# Antibody mutations against an HTH arsR-type domain-containing protein

The target is an HTH arsR-type domain-containing protein from Candidatus Bathyarchaeota.

Target sequence: MTLQTSQQKMCFALNNPIRCWIIELLKSNSALSSHDLSNLLHISLGKCHYHLDNLTDLVKQDHENRYFLSKEGLKAFHLLVQT

Starting Fv, numbered sequentially along each chain: VH: DVQLQESGPSLVKPSQTLSLTCSVTGDSNFYDYWSWIRKFPGNRLEYMGYVDALDFALYNPSLKSRISITRDTSKNQYYLDLNSVTTEDTATYYCANSGKGYWGQGTLVTVSA VL: DIVLTQSPATLSVTPGNSVSLSCRASQSITNLLHWYQQKSHESPRLLIKYASRLESGIPSRFSGSGSGTDFTLSINSVETEDFGMYFCQQSIRLLFTFGGGTKLEIK

Predicted structure:
């Protein structure tokens, strides 16, 4: 399987605890800005954007630049809850 | 903005199934999820569970075998079914949009013989 | 389960005075603590998200503070419309839990 498949992208994203936390926080708290996420995770804004860039297909932004889960992001959350 | 309204019976007999409907109007987003929350006499709140846009539901373990939360997207309606009720299920039942902090008006359901 | 303990259970106040309501979590919830107001025969109304973020349309006399396990809702110069129940709610973990509430009543 290639890194381009939806399942491979999800496995890569979930193989990091910060990105798993981002998925869970966006489910529990809906839309959050990158500033909100960096504060909640106790990481720099730059590191937060690095992880958000690795979640490109799993998260979206609204018109106020707040992040929320895409359809694939919801599937990722369901996978996390199952394990 | 989103408006929520609960509907269903106000009186249910023990051992029966409590069935409530949440009707939603206004704008909603794919990432929204819809919760059922109840307030017991004495003001204790209990989060019962939710259903999301992919029909995934998660339930409070205290209710796990008795509860079902479902939706009908064509009607923009969300449903609570609680089986085998007892008088301890007497409460005001609310539906809520958990992401936006919006709640319905609530509906009092009394379980009595 | 994350237990939220609110105190006092009842708080009597003369309009115009200031009050503070406490919510304590059984474990750290960072700032993922929200405050709701519920007046008689009404649905809960979100006042404050994330411990200190005042919701749009909520009067500035309301404020929130705290992080970790100890949180405070403050009301400066209580108005007659402020009487009712106040609940805290955590959102660090689904399924959400609520505090037992504080009743704010006229003295």
């Amino acid at each position: 399987m290639t890194l381009q498949t939806s399942q491979q992208k999800m496995c890569f994203a979930l193989n990091n605890p910060i990105r798993c936390w981002i998925i869970e926080l966006l489910k529990s708290n809906s839309a959050l800005s990158s500033h909100d996420l960096s504060n909640l995770l106790h990481i720099s804004l730059g590191k937060c954007h690095y992880h958000l860039d690795n979640l490109t297909d799993l998260v979206k932004q609204d018109h106020e630049n707040r992040y929320f889960l895409s359809k694939e992001g919801l599937k990722a959350f369901h996978l996390l809850v199952q394990t | 903005d989103v408006q929520l309204q609960e509907s269903g019976p106000s009186l249910v007999k023990p051992s029966q199934t409590l069935s409530l409907t949440c009707s939603v109007t206004g704008d909603s987003n794919f990432y929204d999820y819809w919760s059922w929350i109840r307030k017991f006499p004495g003001n204790r709140l209990e989060y019962m569970g939710y259903v999301d846009a992919l029909d995934f539901a998660l339930y409070n373990p205290s209710l796990k075998s008795r509860i079902s939360i479902t939706r009908d997207t064509s009607k923009n309606q969300y449903y609570l079914d609680l089986n085998s009720v007892t008088t301890e299920d007497t409460a005001t039942y609310y539906c809520a949009n958990s992401g936006k902090g919006y709640w319905g008006q609530g509906t009092l359901v009394t379980v009595s013989a | 389960d994350i237990v939220l303990t609110q105190s006092p259970a009842t708080l009597s106040v003369t309009p115009g005075n200031s009050v503070s309501l406490s919510c304590r979590a059984s474990q750290s919830i960072t700032n993922l603590l929200h405050w709701y107001q519920q007046k008689s025969h009404e649905s809960p109304r979100l006042l404050i998200k994330y411990a200190s973020r005042l919701e749009s349309g909520i009067p500035s006399r309301f404020s929130g503070s705290g992080s970790g396990t100890d949180f405070t809702l403050s009301i400066n110069s209580v108005e007659t419309e402020d009487f009712g129940m106040y609940f805290c709610q955590q959102s660090i973990r689904l399924l959400f839990t609520f505090g037992g509430g504080t009743k704010l009543e006229i003295k």

All structures and binding outcomes here are computed predictions, not measurements.

## Step 1: VH F30Y

Q: VH F30, in CDR-H1, packs against target S70, K71 and L74. Is the F30Y variant predicted to bind less well than the starting design?

A: No, better, and it becomes the running best. Tyrosine keeps those contacts, adds target F68 and L69, and hydrogen-bonds to the L69 backbone. Its longer reach probably outweighs a few contacts lost elsewhere.

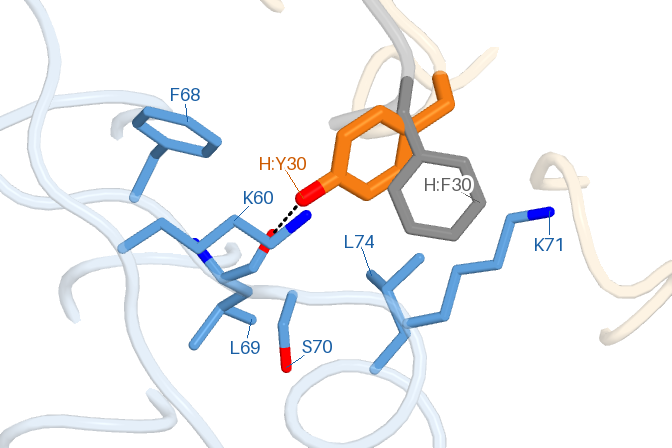
VH F30Y near target F68, L69, S70, K71 and L74, with the old side chain gray, the new orange and the target blue. These views use one predicted model apiece and draw its polar contacts as dashes; the discussion ignores those that don't recur across predictions.

## Step 2: VL F96I

Q: VL F96, in CDR-L3, rests on target S28. Is the F96I variant predicted to bind more strongly?

A: No, far more weakly. Isoleucine makes no steady contact, and VH Y30 loses its bond to target L69. An aromatic ring may be needed to reach S28.

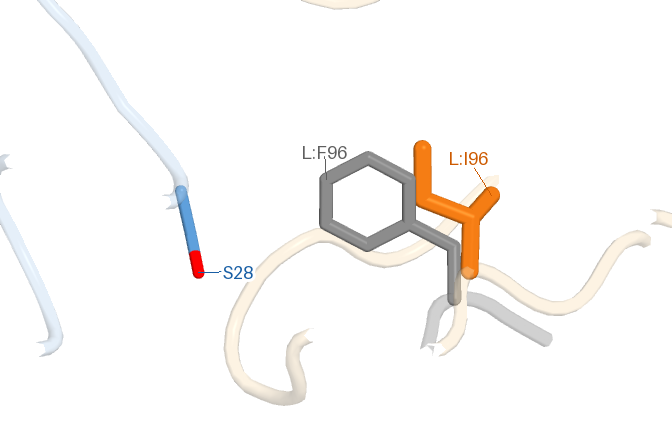
VL F96I beside target S28.

## Step 3: VH Y30E/Y50K/L54S

Q: VH Y30 covers target F68 through K71 and L74. In CDR-H2, Y50 touches target K27, and L54 touches target L74 and H78. Does Y30E/Y50K/L54S improve predicted binding?

A: No, it makes it much worse, and no reliable pose emerges. Replacing three packing side chains with polar ones plausibly costs too much, though their effects cannot be separated.

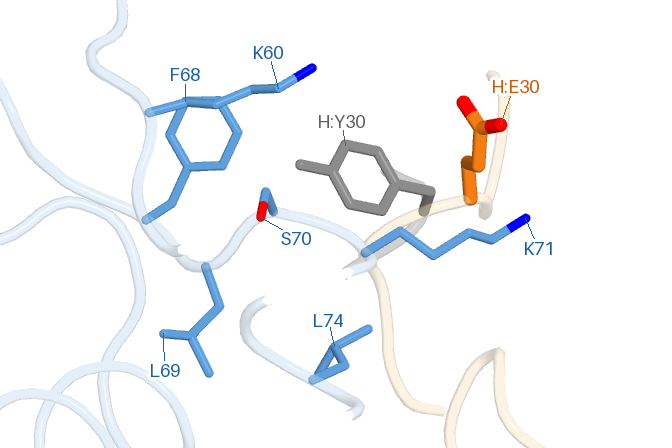
VH Y30E near target K60, F68, S70, K71 and L74.

## Step 4: VH Y33F and VL L32Y/I92F

Q: VH Y33 packs on target K27 and hydrogen-bonds to the S28 backbone. VL L32 touches target N29 and L40, while VL I92 grazes target W21, L25 and S28. If all three mutations were made, would predicted binding suffer?

A: Yes. VH F33 loses the hydrogen bond, VL Y32 adds target L32, and VL F92 meets target W21 and L40. The two bulkier VL residues may crowd this patch.

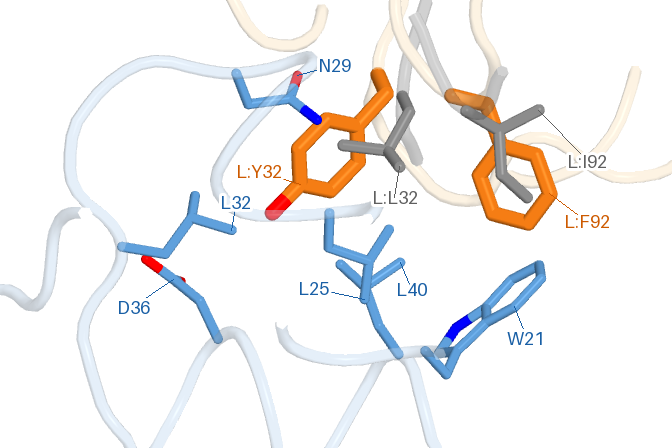
VL L32Y/I92F near target W21, N29, L32 and L40.

## Step 5: VH Y30R/Y50F and VL L32Y

Q: VH Y30 lies along target F68 through K71, VH Y50 on target K27, and VL L32 on target N29 and L40. Is this triple variant expected to bind less well than the running best?

A: Yes, less well. VH R30 gives up the packing and approaches target K60, a likely charge repulsion. VH F50 retains K27, while VL Y32 shifts to target L25. No single mutation can be blamed.

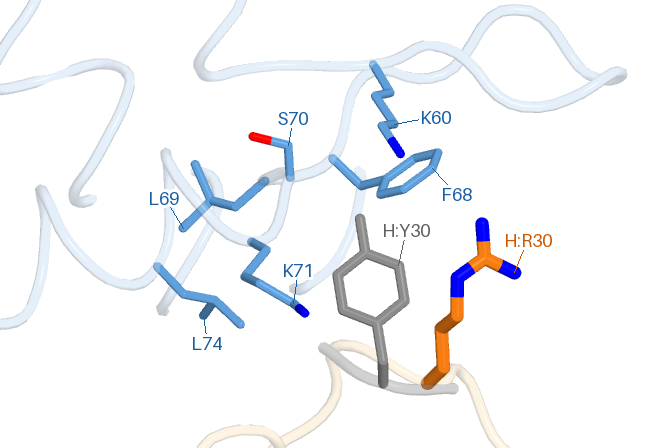
VH Y30R near target K60, F68, K71 and L74.

## Step 6: VL L32W

Q: VL L32, in CDR-L1, contacts target N29 and L40. Is the L32W variant predicted to bind more strongly?

A: No, more weakly. Tryptophan keeps only L40, although VL R53 regains a salt bridge with target D36. The site seems ill suited to a large ring.

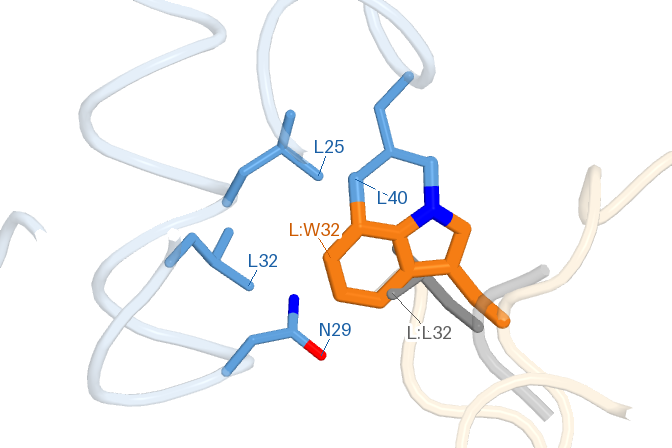
VL L32W near target N29 and L40.

## Step 7: VH Y33F

Q: VH Y33, in CDR-H1, touches target K27 and hydrogen-bonds to the S28 backbone. Does Y33F alone improve predicted binding?

A: Yes, and it is carried forward. The ring stays on K27 without the hydrogen bond, so the contacts do not explain the gain. It does suggest that the VL mutations caused the setback in step 4.

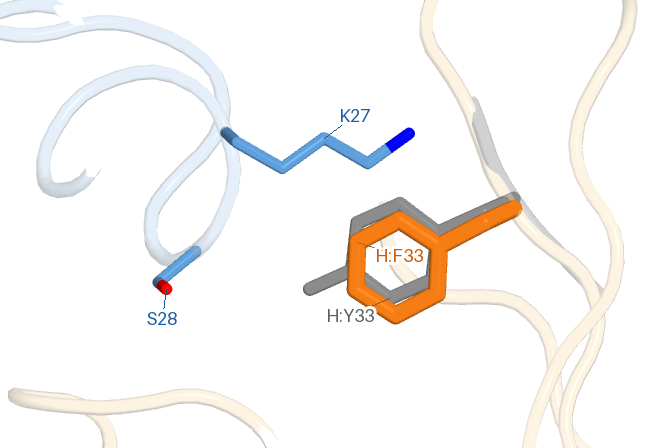
VH Y33F beside target K27 and S28.

## Step 8: VH Y50I/F56L/G99P

Q: VH Y50 packs on target K27 and F56 on target H78 and V81, while G99, in CDR-H3, brushes target S30. If Y50I/F56L/G99P were made, would predicted binding suffer?

A: Yes. VH I50 scarcely reaches K27, and L56 loses V81. VH P99 packs on target N29 and S30, apparently too little to offset two missing rings.

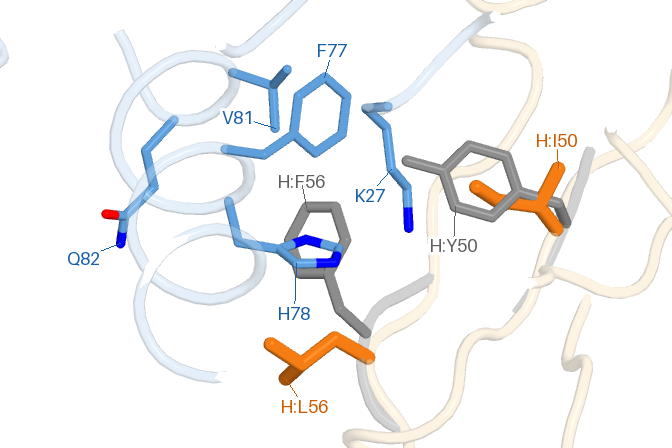
VH Y50I/F56L near target K27, H78 and V81.

## Step 9: VH L54W

Q: VH L54 sits against L74 and H78 on a target helix. Is the L54W variant expected to bind less well than the running best?

A: Yes, less well. Tryptophan keeps both contacts and adds target K71, so lost packing is not the explanation. Its bulk may fit awkwardly.

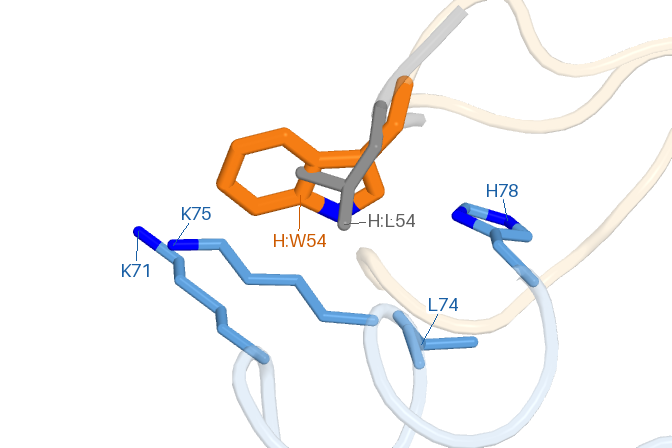
VH L54W near target K71, L74 and H78.

## Step 10: VH A57P

Q: VH A57, in CDR-H2, has no steady target contact. Is the A57P variant predicted to bind more strongly?

A: No, it appears comparable and is not kept. Proline also stays clear of the target, and small gains and losses elsewhere seem to cancel.

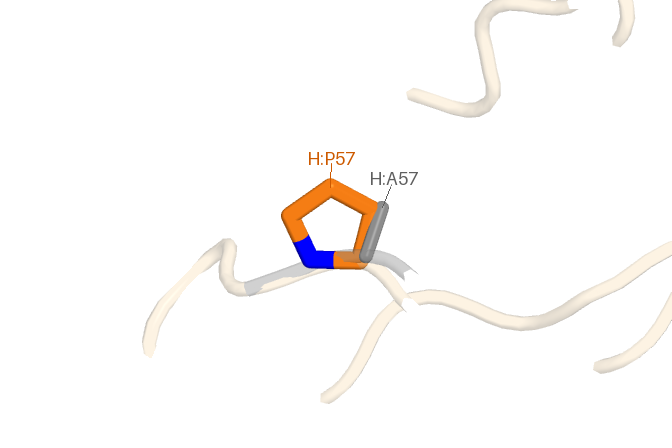
VH A57P, with no target residue close enough to draw.

## Step 11: VH Y50F/D52R/F56E

Q: VH Y50 touches target K27. VH D52 forms a salt bridge with that lysine and a hydrogen bond with target H78, and VH F56 covers H78 and V81. Does Y50F/D52R/F56E improve predicted binding?

A: No, it makes it far worse, leaving no dependable pose. Arginine could repel K27, and glutamate is a poor partner for V81, but neither is tested alone.

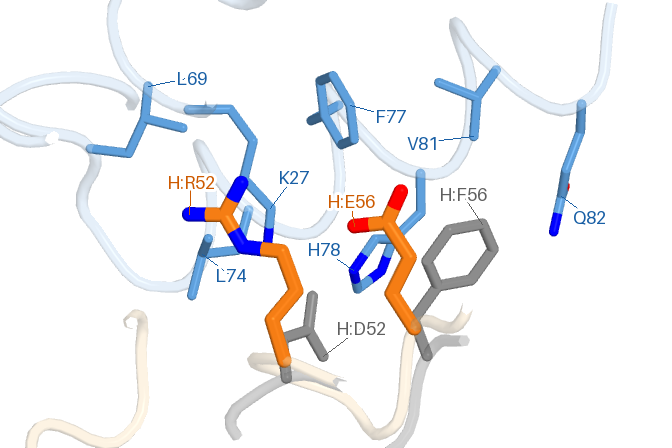
VH D52R/F56E laid onto the earlier design's pose, near target K27, H78 and V81.

## Step 12: VH W34Y and VL Y50D/F96Y

Q: VH W34 has no steady target contact, VL Y50 grazes target N29, A31 and L32, and VL F96 rests on target S28. If all three mutations were made, would predicted binding suffer?

A: No, it would improve, and all three are kept. VL Y96 and the VL S91 backbone gain hydrogen bonds to S28, while VH Y34 and VL D50 make no steady contact. Those bonds may explain the gain, though no mutation is isolated.

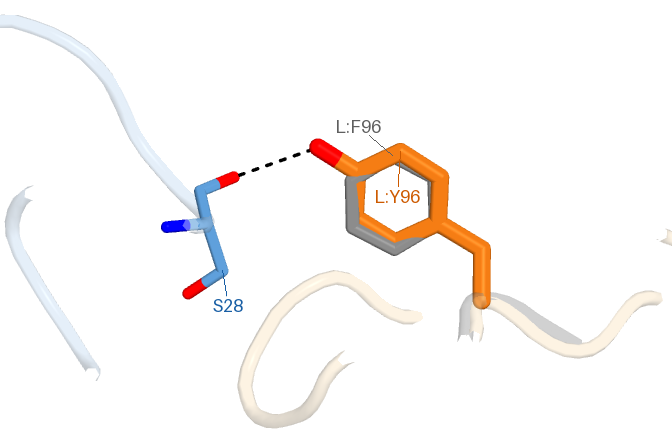
VL F96Y beside target S28.

## Step 13: VH Y30W

Q: VH Y30 spans target F68 through K71 and L74, bonding to the L69 backbone. Is the Y30W variant expected to bind less well than the running best?

A: No, about as well, so tyrosine stays. Tryptophan loses L69 but keeps the rest, suggesting that broad aromatic packing can make up for the hydrogen bond.

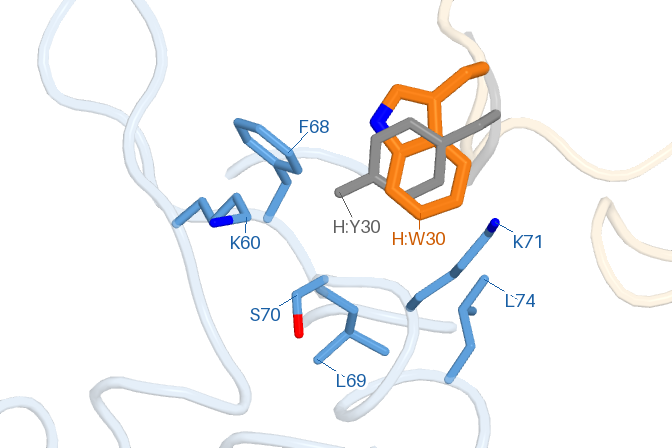
VH Y30W near target F68, L69, S70, K71 and L74.

## Step 14: VL T30I/I92L/L94S

Q: VL T30 just reaches target L40, and I92 skims target W21, L25 and S28. VL L94 packs on target K27, S28 and F77. Is the T30I/I92L/L94S variant predicted to bind more strongly?

A: Yes, and it becomes the running best. VL I30 packs on L40, and L92 packs on W21 while its backbone hydrogen-bonds to S28. Together these probably outweigh the much lighter contact made by VL S94.

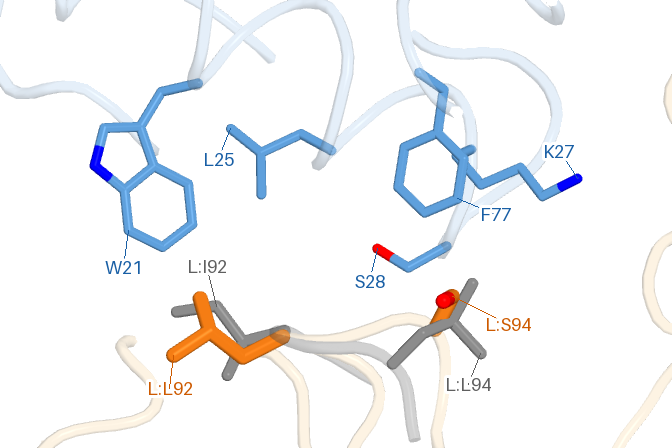
VL I92L/L94S near target W21, K27, S28 and F77.

## Step 15: VL L32Y

Q: VL L32 now packs only on target L40. Does L32Y alone improve predicted binding?

A: No, it makes it much worse, and the pose becomes uncertain. Every variant with a ring here has fared worse, which points to limited room.

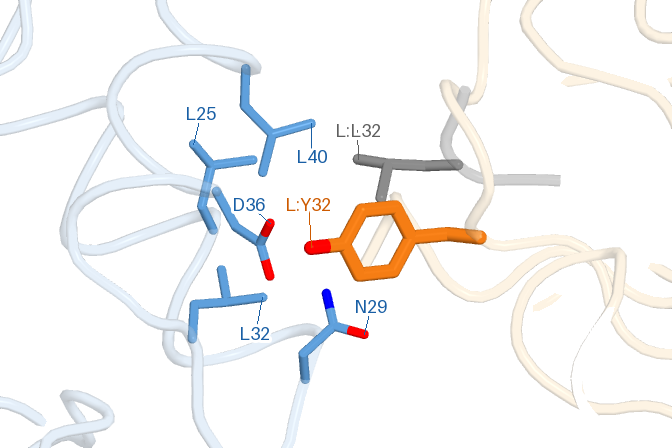
VL L32Y near target L25, N29 and L40.

## Step 16: VH D52H

Q: VH D52 forms a salt bridge with target K27. If D52H were made, would predicted binding suffer?

A: Yes, severely. Histidine touches target L74 instead, the pose shifts, and VH L54 and F56 lose packing. The negative charge appears to anchor CDR-H2.

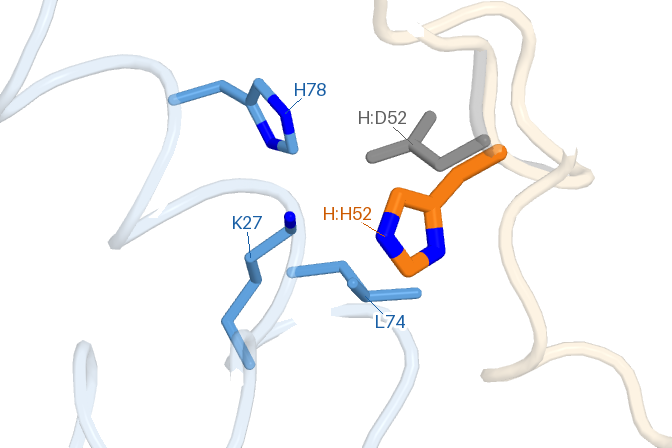
VH D52H near target K27, L74 and H78.

## What the predictions favor

The best design, from step 14, carries VH F30Y/Y33F/W34Y and VL T30I/Y50D/I92L/L94S/F96Y. It is predicted to bind far better than the start, with a confidently modelled interface.

Final sequence: VH: DVQLQESGPSLVKPSQTLSLTCSVTGDSNYYDFYSWIRKFPGNRLEYMGYVDALDFALYNPSLKSRISITRDTSKNQYYLDLNSVTTEDTATYYCANSGKGYWGQGTLVTVSA VL: DIVLTQSPATLSVTPGNSVSLSCRASQSIINLLHWYQQKSHESPRLLIKDASRLESGIPSRFSGSGSGTDFTLSINSVETEDFGMYFCQQSLRSLYTFGGGTKLEIK

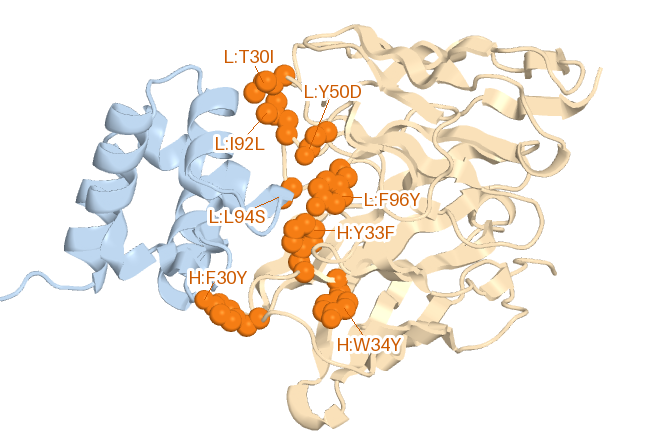
The final complex, with the target pale blue, the binder pale orange and mutated side chains as orange spheres.

Around target K27, the predictions favor aspartate at VH 52, flanked by rings at VH 33 (phenylalanine over tyrosine) and VH 50. The target patch from F68 to L74 suits tyrosine or tryptophan at VH 30, while the helix from L74 to V81 suits leucine at VH 54 and phenylalanine at VH 56.

Target S28 and N29 offer hydrogen bonds to CDR-L3, where an aromatic residue at VL 96 is favored. Aliphatic side chains at VL 30, 32 and 92 cover target L40 and W21, and VL R93 pairs with target E24.

The changes to avoid are rings at VL 32, tryptophan at VH 54, isoleucine at VL 96 and loss of the VH 52 charge. Charged residues at VH 30, 50 and 56 also look unfavorable, though they were tried only in combination.